# Fitting an antibody to a WIYLD domain-containing protein

A tyrosine near the far end of a helical stretch is the landmark of this site on a WIYLD domain-containing protein from Andropogoneae grasses. The binder, an antibody Fv, meets it with the light chain, while the heavy chain covers a largely hydrophobic patch further back. All structures and outcomes here are computed, and none has been tested by experiment.

Target: MPARRPRKGNRRIDAAIDHFGAMGYAARDIRAVVADLLKVYGGPGPDVWRVLEEGSYELVQNRIFEIEEEEKQKQDQQLLLEYHQQQDGQQVEDEPPQVG

Starting binder: VH: EVQLLESGGGLVQPGGSLRLSCAASGFIPLNTYMMWVRQAPGKGLEWVSGIRTYNGTIVYADSVKGRFTISRDNSKNTLYLQMNSLRAEDTAVYYCAYHFRRGFGKPEEVIWGQGTMVTVSS VL: DIQMTQSPSTLSASVGDRVTITCRASQSIIIKLAWYQQKPGKAPKLLIYKALLLASGVPSRFSGSGSGTEFTLTISSLQPDDFATYYCQQSSSKYTFGQGTKVEIK

Here is the predicted structure of the unmutated complex.
């Protein structure tokens, strides 16, 4: 991995934001992802930041993928539930929904 | 904004080979599904193959499996389709298409290239 | 593999009509269905994703419904710009398309 010059805490988060901002992620979202990872690895510090920066932010990138896949699954489940509730809403006023 | 440009189409004899390219300009979202879709003259859309950016997972339609190879070059922002053992039924306009979101909570988008014509004829 | 079957193959309608196109999957795809519009000589355009959600910039006269194996695209009041061929596409396993429905304006 080519080394970037290390930054102090606030600047290190800015570098991560710049990296993922080029891919369309909002600064607020990247701050939240990084904050959660810092907690997992024992809080902010030079050693933990080095781990997060390794491999062009490989751990941060993998966490983003996990969040996106979880979001897709939750959205699909929620849409399906809302769709059936909307169709069954007229039936719930008259009868309970059918199974299946 | 992301734009797609296909190239590499043309006339080829049965049994021949062609390589299609799809150059993307602009940024490519991290979790993008890249695919090739073809359309024979006067016919419907047929999905050919796809590759997911984040893990490189590749899938093929049964009609092209073993003859076509999808690949990408991240350094050139380019998707490829290597087509071998071409048959007359492979004659079609070939589109590349990218399916993605522009960030958390954003709506899904699918963008398409203009298509490139492949004609397989004696 | 999941086969997608559209009906009808061709539909003739007048401006202002309510148009309904049906798509059936050979096995459940839950809500992993998209609807596309295609005009001659052009690439397809996404109309509906996840069976129900309107894509950006698409007029509200378009709507999707269904889940599981049976899905419907509805155009509530057909406009002259809506003359096109419409395709459903599943994304549960691979990305297979239906055979298309051509909407002709009388």
């Amino acid at each position: 991995m080519p080394a970037r010059r290390p930054r102090k805490g606030n600047r290190r988060i800015d570098a991560a934001i710049d990296h993922f901002g080029a891919m369309g992620y909002a600064a607020r979202d990247i701050r939240a992802v990084v904050a959660d990872l810092l907690k997992v690895y024992g809080g902010p510090g030079p050693d933990v930041w080095r781990v997060l920066e390794e491999g062009s932010y490989e751990l941060v990138q993998n966490r983003i993928f996990e969040i996106e896949e979880e979001e897709k699954q939750k959205q699909d489940q929620q849409l399906l539930l809302e769709y059936h509730q909307q169709q069954d809403g007229q039936q719930v006023e008259d009868e309970p929904p059918q199974v299946g | 904004e992301v734009q797609l440009l296909e190239s590499g189409g043309g006339l080829v004899q049965p049994g021949g080979s062609l390589r299609l390219s799809c150059a993307a300009s602009g940024f490519i979202p991290l979790n993008t599904y890249m695919m090739w879709v073809r359309q024979a003259p006067g016919k419907g859309l047929e999905w050919v193959s796809g590759i997911r950016t984040y893990n490189g997972t590749i899938v093929y339609a049964d009609s092209v499996k073993g003859r076509f190879t999808i690949s990408r070059d991240n350094s050139k922002n380019t998707l490829y389709l290597q087509m071998n053992s071409l048959r007359a039924e492979d004659t079609a306009v070939y589109y590349c298409a990218y399916h993605f979101r522009r960030g958390f909570g954003k709506p899904e988008e699918v963008i398409w290239g203009q298509g490139t014509m492949v004609t397989v004829s004696s | 593999d999941i086969q997608m079957t559209q009906s009808p193959s061709t539909l003739s309608a007048s401006v202002g009509d309510r148009v309904t196109i049906t798509c059936r999957a050979s096995q459940s795809i839950i809500i992993k269905l998209a609807w596309y519009q295609q005009k001659p000589g052009k690439a397809p355009k996404l109309l509906i994703y996840k069976a129900l959600l309107l894509a950006s910039g698409v007029p509200s006269r378009f709507s999707g419904s269904g889940s599981g194996t049976e899905f419907t695209l509805t155009i509530s009041s057909l406009q002259p710009d809506d003359f096109a061929t419409y395709y459903c596409q599943q994304s549960s396993s691979k990305y297979t398309f239906g055979q298309g429905t051509k909407v002709e304006i009388k």

Numbering is sequential along each chain. Binder residues are marked heavy or light, and unmarked residues belong to the target. Each design is built from and compared with the reference, the best design so far.

## 1. Heavy 54 and light 31

With serine in place of heavy Tyr54 and valine in place of light Ile31, the predicted hold on the target tightens. The serine still touches Phe65, and the valine keeps Asp76 while trading Leu79 for Leu80. Light Lys32 gains a salt bridge to Asp76 and light Lys50 a hydrogen bond to the Lys72 backbone, though heavy Asn31 loses its bond to Glu69. Smaller side chains may let these lysines settle closer, but neither replacement can be credited alone. Both are carried forward.

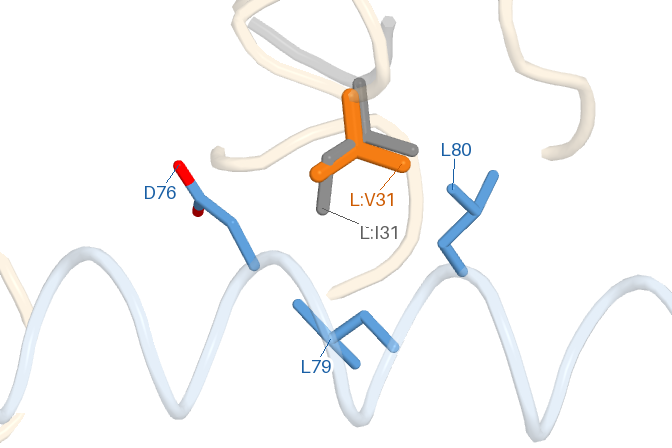
Valine (orange) in place of light Ile31 (gray), with target Asp76, Leu79 and Leu80 (blue). Throughout, dashed lines are the polar contacts of just the one model drawn; the description keeps to bonds found in a majority of the models.

## 2. Heavy 34 and light 52

Lysine in place of heavy Met34, with glycine in place of light Leu52, is predicted to bind better than the reference. Heavy 34 makes no lasting target contact either way. Light 52 exchanges packing against Leu79 and Tyr83 for a backbone hydrogen bond to Tyr83, while light Gly66 loses its own. Removing the side chain plausibly lets the tyrosine approach this loop, although the lysine may contribute indirectly. Both replacements stay.

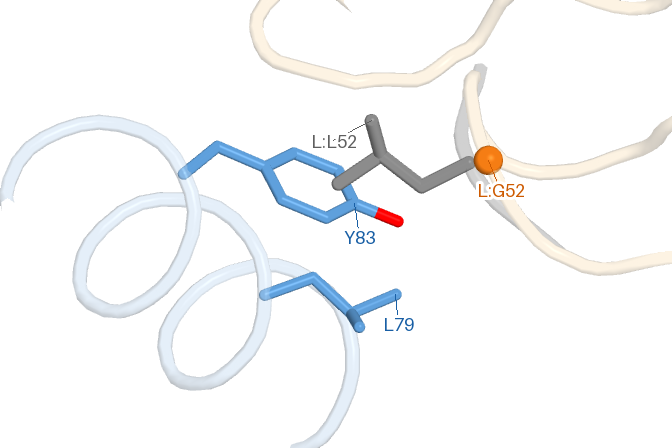
Glycine in place of light Leu52, beside Leu79 and Tyr83.

## 3. Heavy 30

Introduced into the binder, isoleucine in place of heavy Leu30 severely compromises predicted affinity. The leucine, in the first heavy-chain loop, nestles among Phe20, Met23, Tyr25, Gln61, Ile64 and Phe65. Isoleucine loses Phe20 and Ile64, and the binder shifts. The two side chains are equal in size, so branching nearer the backbone probably spoils the fit.

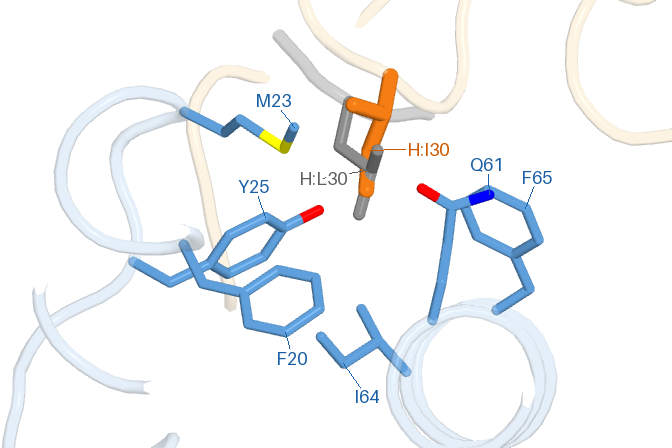
Isoleucine in place of heavy Leu30, among Phe20, Met23, Ile64 and Phe65.

## 4. Heavy 30 and 100

Against the reference, the design with isoleucine in place of heavy Leu30 and proline in place of heavy Phe100 loses heavily on predicted affinity. It cannot be placed reliably on the target, so its contacts are unknown. Heavy Phe100 has no stable target contact to lose. Proline might distort its loop, but the isoleucine is already damaging alone.

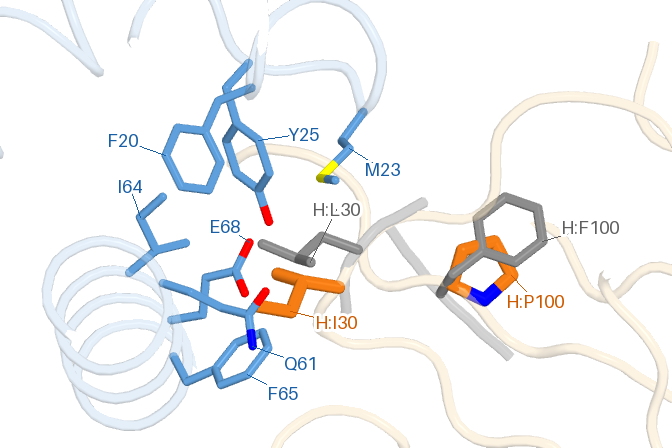
Isoleucine and proline in place of heavy Leu30 and Phe100, overlaid on the reference pose with Tyr25, Ile64 and Phe65.

## 5. Heavy 29 and light 50

For the design with arginine in place of heavy Pro29 and alanine in place of light Lys50, modelled affinity declines sharply. The lysine lies against Gln75 and Leu79, pairs with Asp76 and makes a backbone hydrogen bond with Tyr83; alanine only grazes Lys72, Asp76 and Leu79. The arginine meets Met23 more fully than proline does, and heavy Glu108 gains a salt bridge to Lys72, but heavy Phe27 loses Gly24 and heavy Leu30 loses Phe20 and Gln61. Either the missing charge pair or the loosened packing could be responsible.

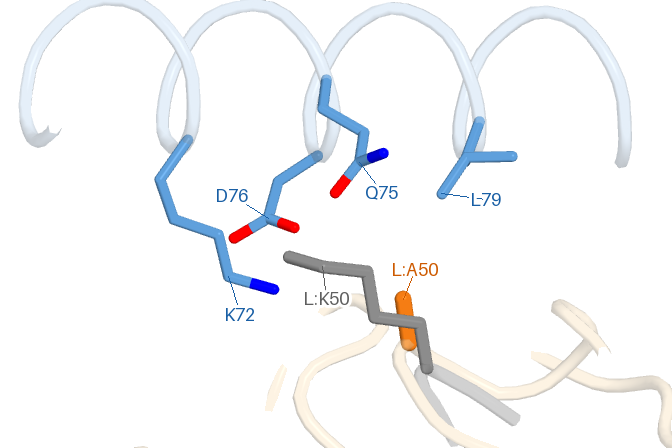
Alanine in place of light Lys50, near Lys72, Gln75, Asp76 and Leu79.

## 6. Heavy 52 and 104

The thing to know about glutamine in place of heavy Arg52, with histidine in place of heavy Phe104, is that the pair greatly weakens the predicted interaction. No dependable binding geometry emerges. Removing a positive charge near Lys72 should ease repulsion, so suspicion falls on the phenylalanine's replacement: that ring reaches from the third heavy-chain loop to Tyr25, Asp29, Val33, Ile64, Ile67 and Glu68.

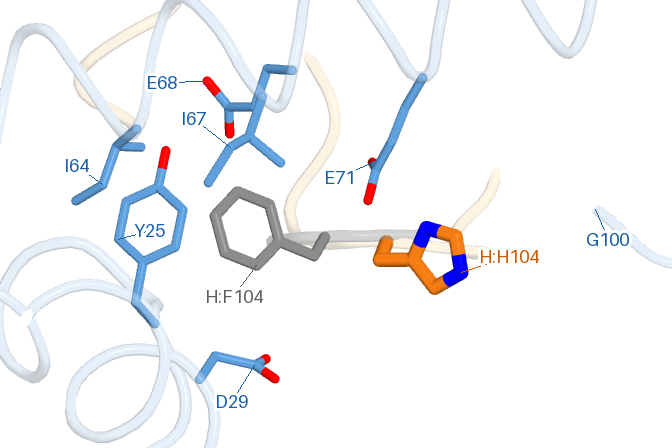
Histidine in place of heavy Phe104, overlaid on the reference pose near Tyr25, Ile64 and Ile67.

## 7. Heavy 29 and light 53

With leucine in place of heavy Pro29 and isoleucine in place of light Leu53, the predicted hold loosens drastically, leaving the binder's position uncertain. In the reference, the proline just brushes Met23 and light Leu53 rests on Leu79. Lost loop rigidity or altered branching might matter, but the two cannot be separated.

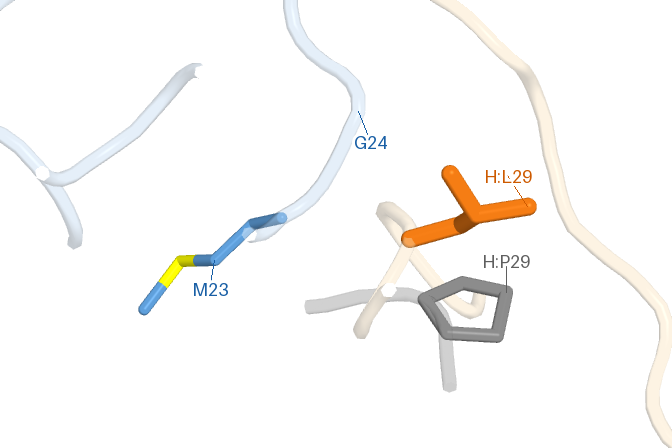
Leucine in place of heavy Pro29, beside Met23 and Gly24.

## 8. Heavy 104

Histidine in place of heavy Phe104, now alone, is predicted to bind far worse than the reference, again without a reliable placement. This replacement is therefore enough to account for design 6. A smaller, polar ring probably suits the hydrophobic surface of Tyr25, Val33, Ile64 and Ile67 poorly.

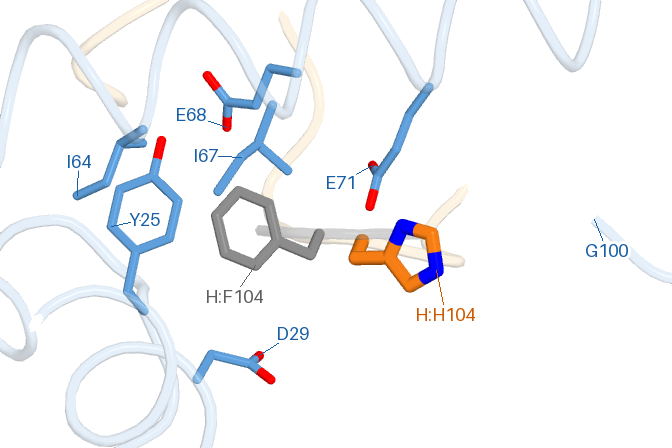
Histidine in place of heavy Phe104, overlaid on the reference pose near Tyr25, Asp29 and Ile67.

## 9. Heavy 27 and light 53

Introduced together, isoleucine in place of heavy Phe27 and tyrosine in place of light Leu53 give a much lower predicted affinity and no trustworthy complex. One removes a ring lying across Ala22, Met23 and Gly24; the other enlarges the side chain that meets Leu79. Either could upset the packing.

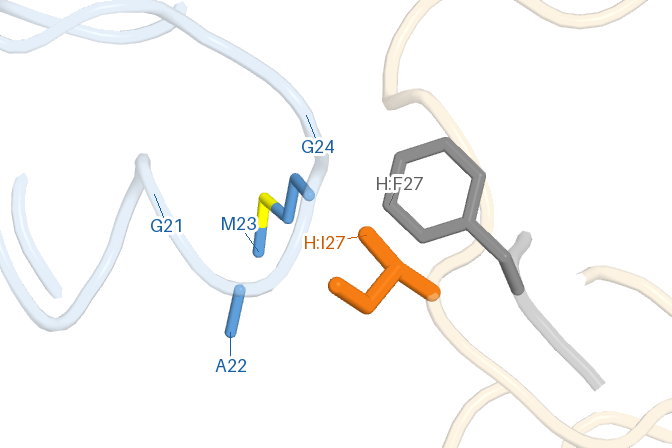
Isoleucine in place of heavy Phe27, beside Ala22, Met23 and Gly24.

## 10. Heavy 27 and 104

Against the reference, tryptophan in place of heavy Phe27 with methionine in place of heavy Phe104 loses by a wide margin on predicted affinity. The new contacts are unresolved. Tryptophan may be too bulky beside Met23, or flexible methionine may fail to mimic a flat ring against Tyr25 and Ile64. Staying hydrophobic is apparently not enough.

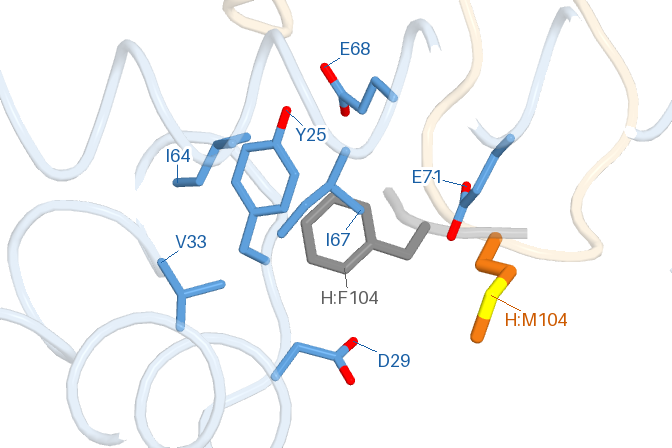
Methionine in place of heavy Phe104, overlaid on the reference pose near Tyr25, Val33 and Ile64.

## 11. Heavy 102

For the design with lysine in place of heavy Arg102, predicted affinity improves. Both side chains are positive and both merely skim Gly24, so the contacts do not explain the gain. This design becomes the reference.

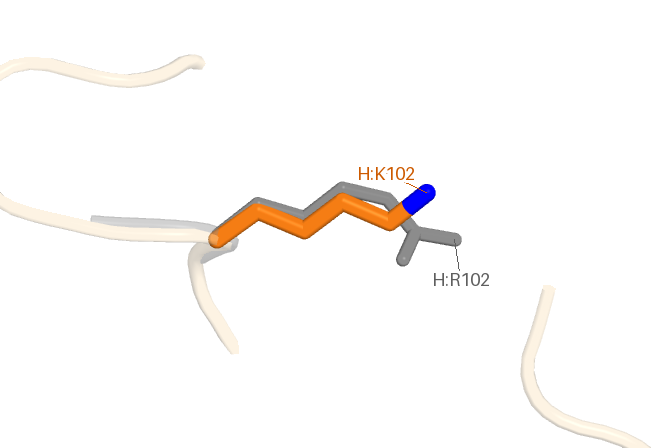
Lysine in place of heavy Arg102, with no target residue close enough to draw.

## 12. Heavy 30

The thing to know about isoleucine in place of heavy Leu30 on this new reference is that it weakens the predicted interaction, though by less than in design 3. Phe20 stays in contact and light Lys50 gains a hydrogen bond to Gln75, but Ile64 is lost again. Reaching Ile64 may be part of leucine's advantage.

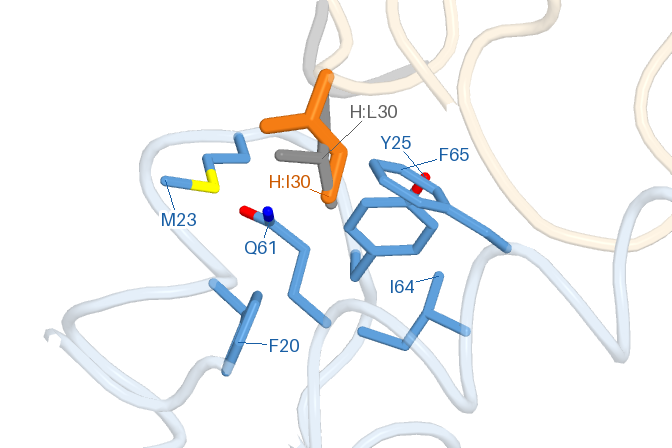
Isoleucine in place of heavy Leu30, among Phe20, Tyr25, Ile64 and Phe65.

## 13. Light 30 and 53

With tyrosine in place of light Ile30 and phenylalanine in place of light Leu53, the modelled hold loosens greatly, and no clear binding mode remains. The original side chains meet Leu80 and Leu79, respectively. Aromatic rings may crowd this helix face at one position or both.

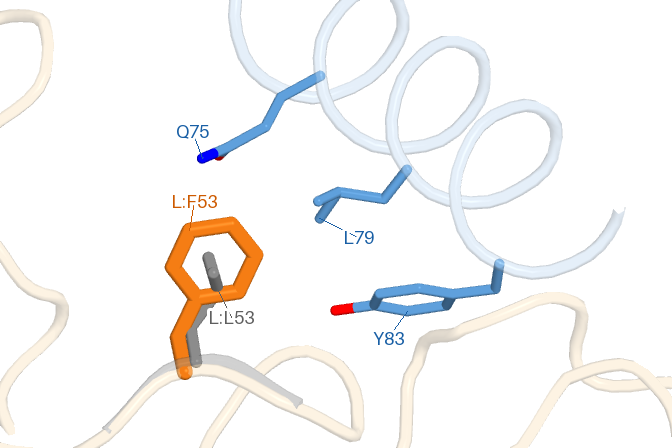
Phenylalanine in place of light Leu53, overlaid on the reference pose near Gln75, Leu79 and Tyr83.

## 14. Heavy 28 and 101

Valine in place of heavy Ile28, with lysine in place of heavy Arg101, is computed to bind far worse than the reference, with its position in doubt. The isoleucine has no persistent target contact, whereas the arginine hydrogen-bonds to Gln75. Lysine keeps the charge but may lack the reach or geometry for that bond.

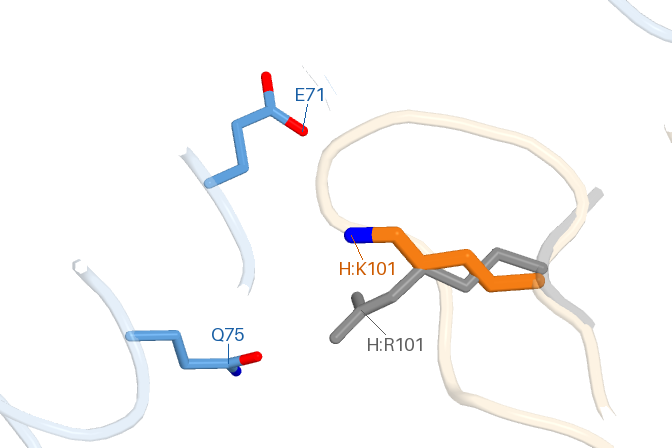
Lysine in place of heavy Arg101, overlaid on the reference pose near Glu71 and Gln75.

## 15. Heavy 30

Introduced alone, tyrosine in place of heavy Leu30 badly compromises expected affinity and yields no convincing complex. The hollow that leucine fills between Phe20, Met23, Ile64 and Phe65 probably cannot take a large ring with a polar tip.

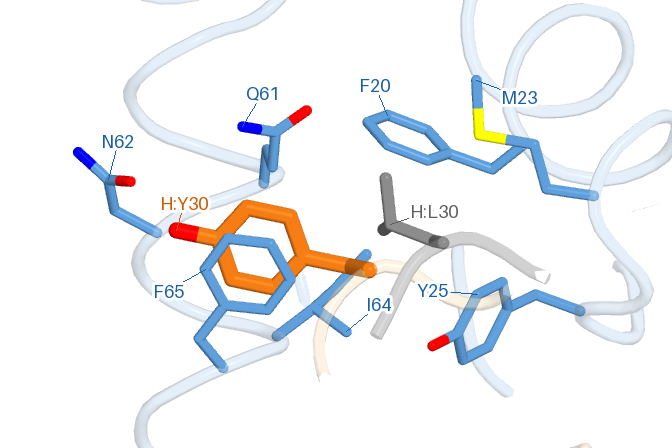
Tyrosine in place of heavy Leu30, overlaid on the reference pose among Phe20, Met23, Ile64 and Phe65.

## 16. Heavy 28

Against the reference, valine in place of heavy Ile28 loses on predicted affinity. Neither side chain consistently touches the target, so the contacts offer no explanation. The drop is smaller than in design 14, suggesting that lysine at heavy 101 adds its own cost there.

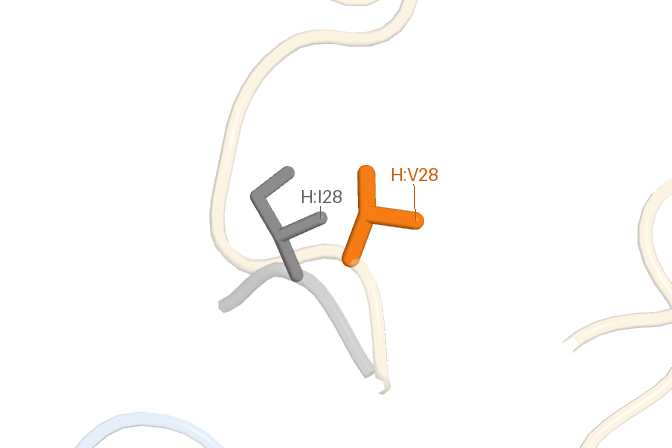
Valine in place of heavy Ile28, with no target residue close enough to draw.

## 17. Heavy 30 and 104

For the design with isoleucine in place of heavy Leu30 and tyrosine in place of heavy Phe104, predicted affinity declines steeply, and the binder finds no assured position. Both original residues press on Tyr25 and Ile64. An added hydroxyl could be costly to bury there, but the isoleucine is harmful alone, so tyrosine's own effect is unknown.

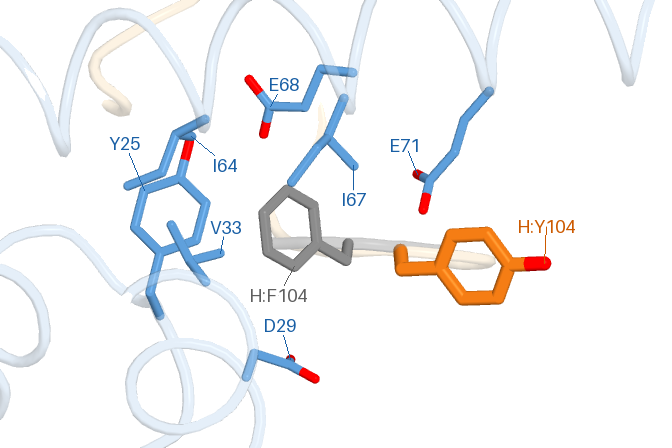
Tyrosine in place of heavy Phe104, overlaid on the reference pose near Tyr25, Val33 and Ile64.

## 18. Light 30 and 31

The thing to know about valine in place of light Ile30, with tyrosine in place of light Val31, is that the pair greatly weakens the modelled interaction. Light 30 moves from Leu80 to Tyr83, while light 31 keeps Asp76, Leu79 and Leu80 but loses Tyr83. Although light Lys50 gains a hydrogen bond to Gln75, light Lys32 loses its salt bridge to Asp76 and light Leu53 leaves Leu79. The bulky tyrosine may be wedging its neighbours away.

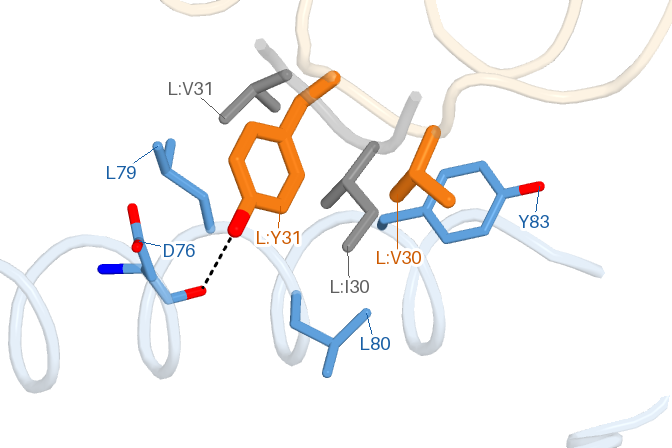
Valine and tyrosine in place of light Ile30 and Val31, with the reference overlaid on the new pose near Asp76, Leu79, Leu80 and Tyr83.

## What this target wants

The best design overall is design 11, predicted to bind far better than the start, with moderate confidence in its interface. It carries heavy Lys34, Ser54 and Lys102, and light Val31 and Gly52.

Final binder: VH: EVQLLESGGGLVQPGGSLRLSCAASGFIPLNTYKMWVRQAPGKGLEWVSGIRTSNGTIVYADSVKGRFTISRDNSKNTLYLQMNSLRAEDTAVYYCAYHFRKGFGKPEEVIWGQGTMVTVSS VL: DIQMTQSPSTLSASVGDRVTITCRASQSIIVKLAWYQQKPGKAPKLLIYKAGLLASGVPSRFSGSGSGTEFTLTISSLQPDDFATYYCQQSSSKYTFGQGTKVEIK

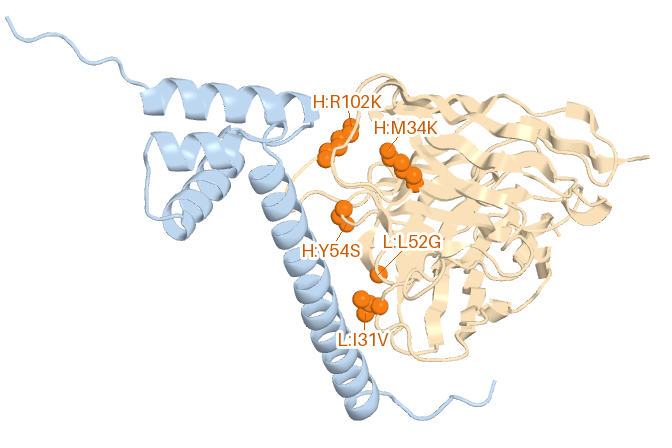
The final complex, with the target pale blue, the binder pale orange and side chains that differ from the start as orange spheres.

On the heavy chain, the predictions favor two closely fitted hydrophobic anchors around Tyr25 and Ile64: leucine at 30 and phenylalanine at 104. Heavy Phe27 against Met23 and heavy Arg101 bonded to Gln75 appear to support them, though both are tested only in paired replacements.

On the light chain, where all the evidence comes from pairs, the predictions favor lysines at 32 and 50 to meet Asp76, aliphatic side chains at 30, 31 and 53 against Leu79 and Leu80, and glycine at 52 beside Tyr83.

They disfavor isoleucine or tyrosine at heavy 30, histidine at heavy 104, valine at heavy 28 and, less certainly, aromatic bulk at the light chain's aliphatic contacts. At this site, shape seems to matter as much as chemical class.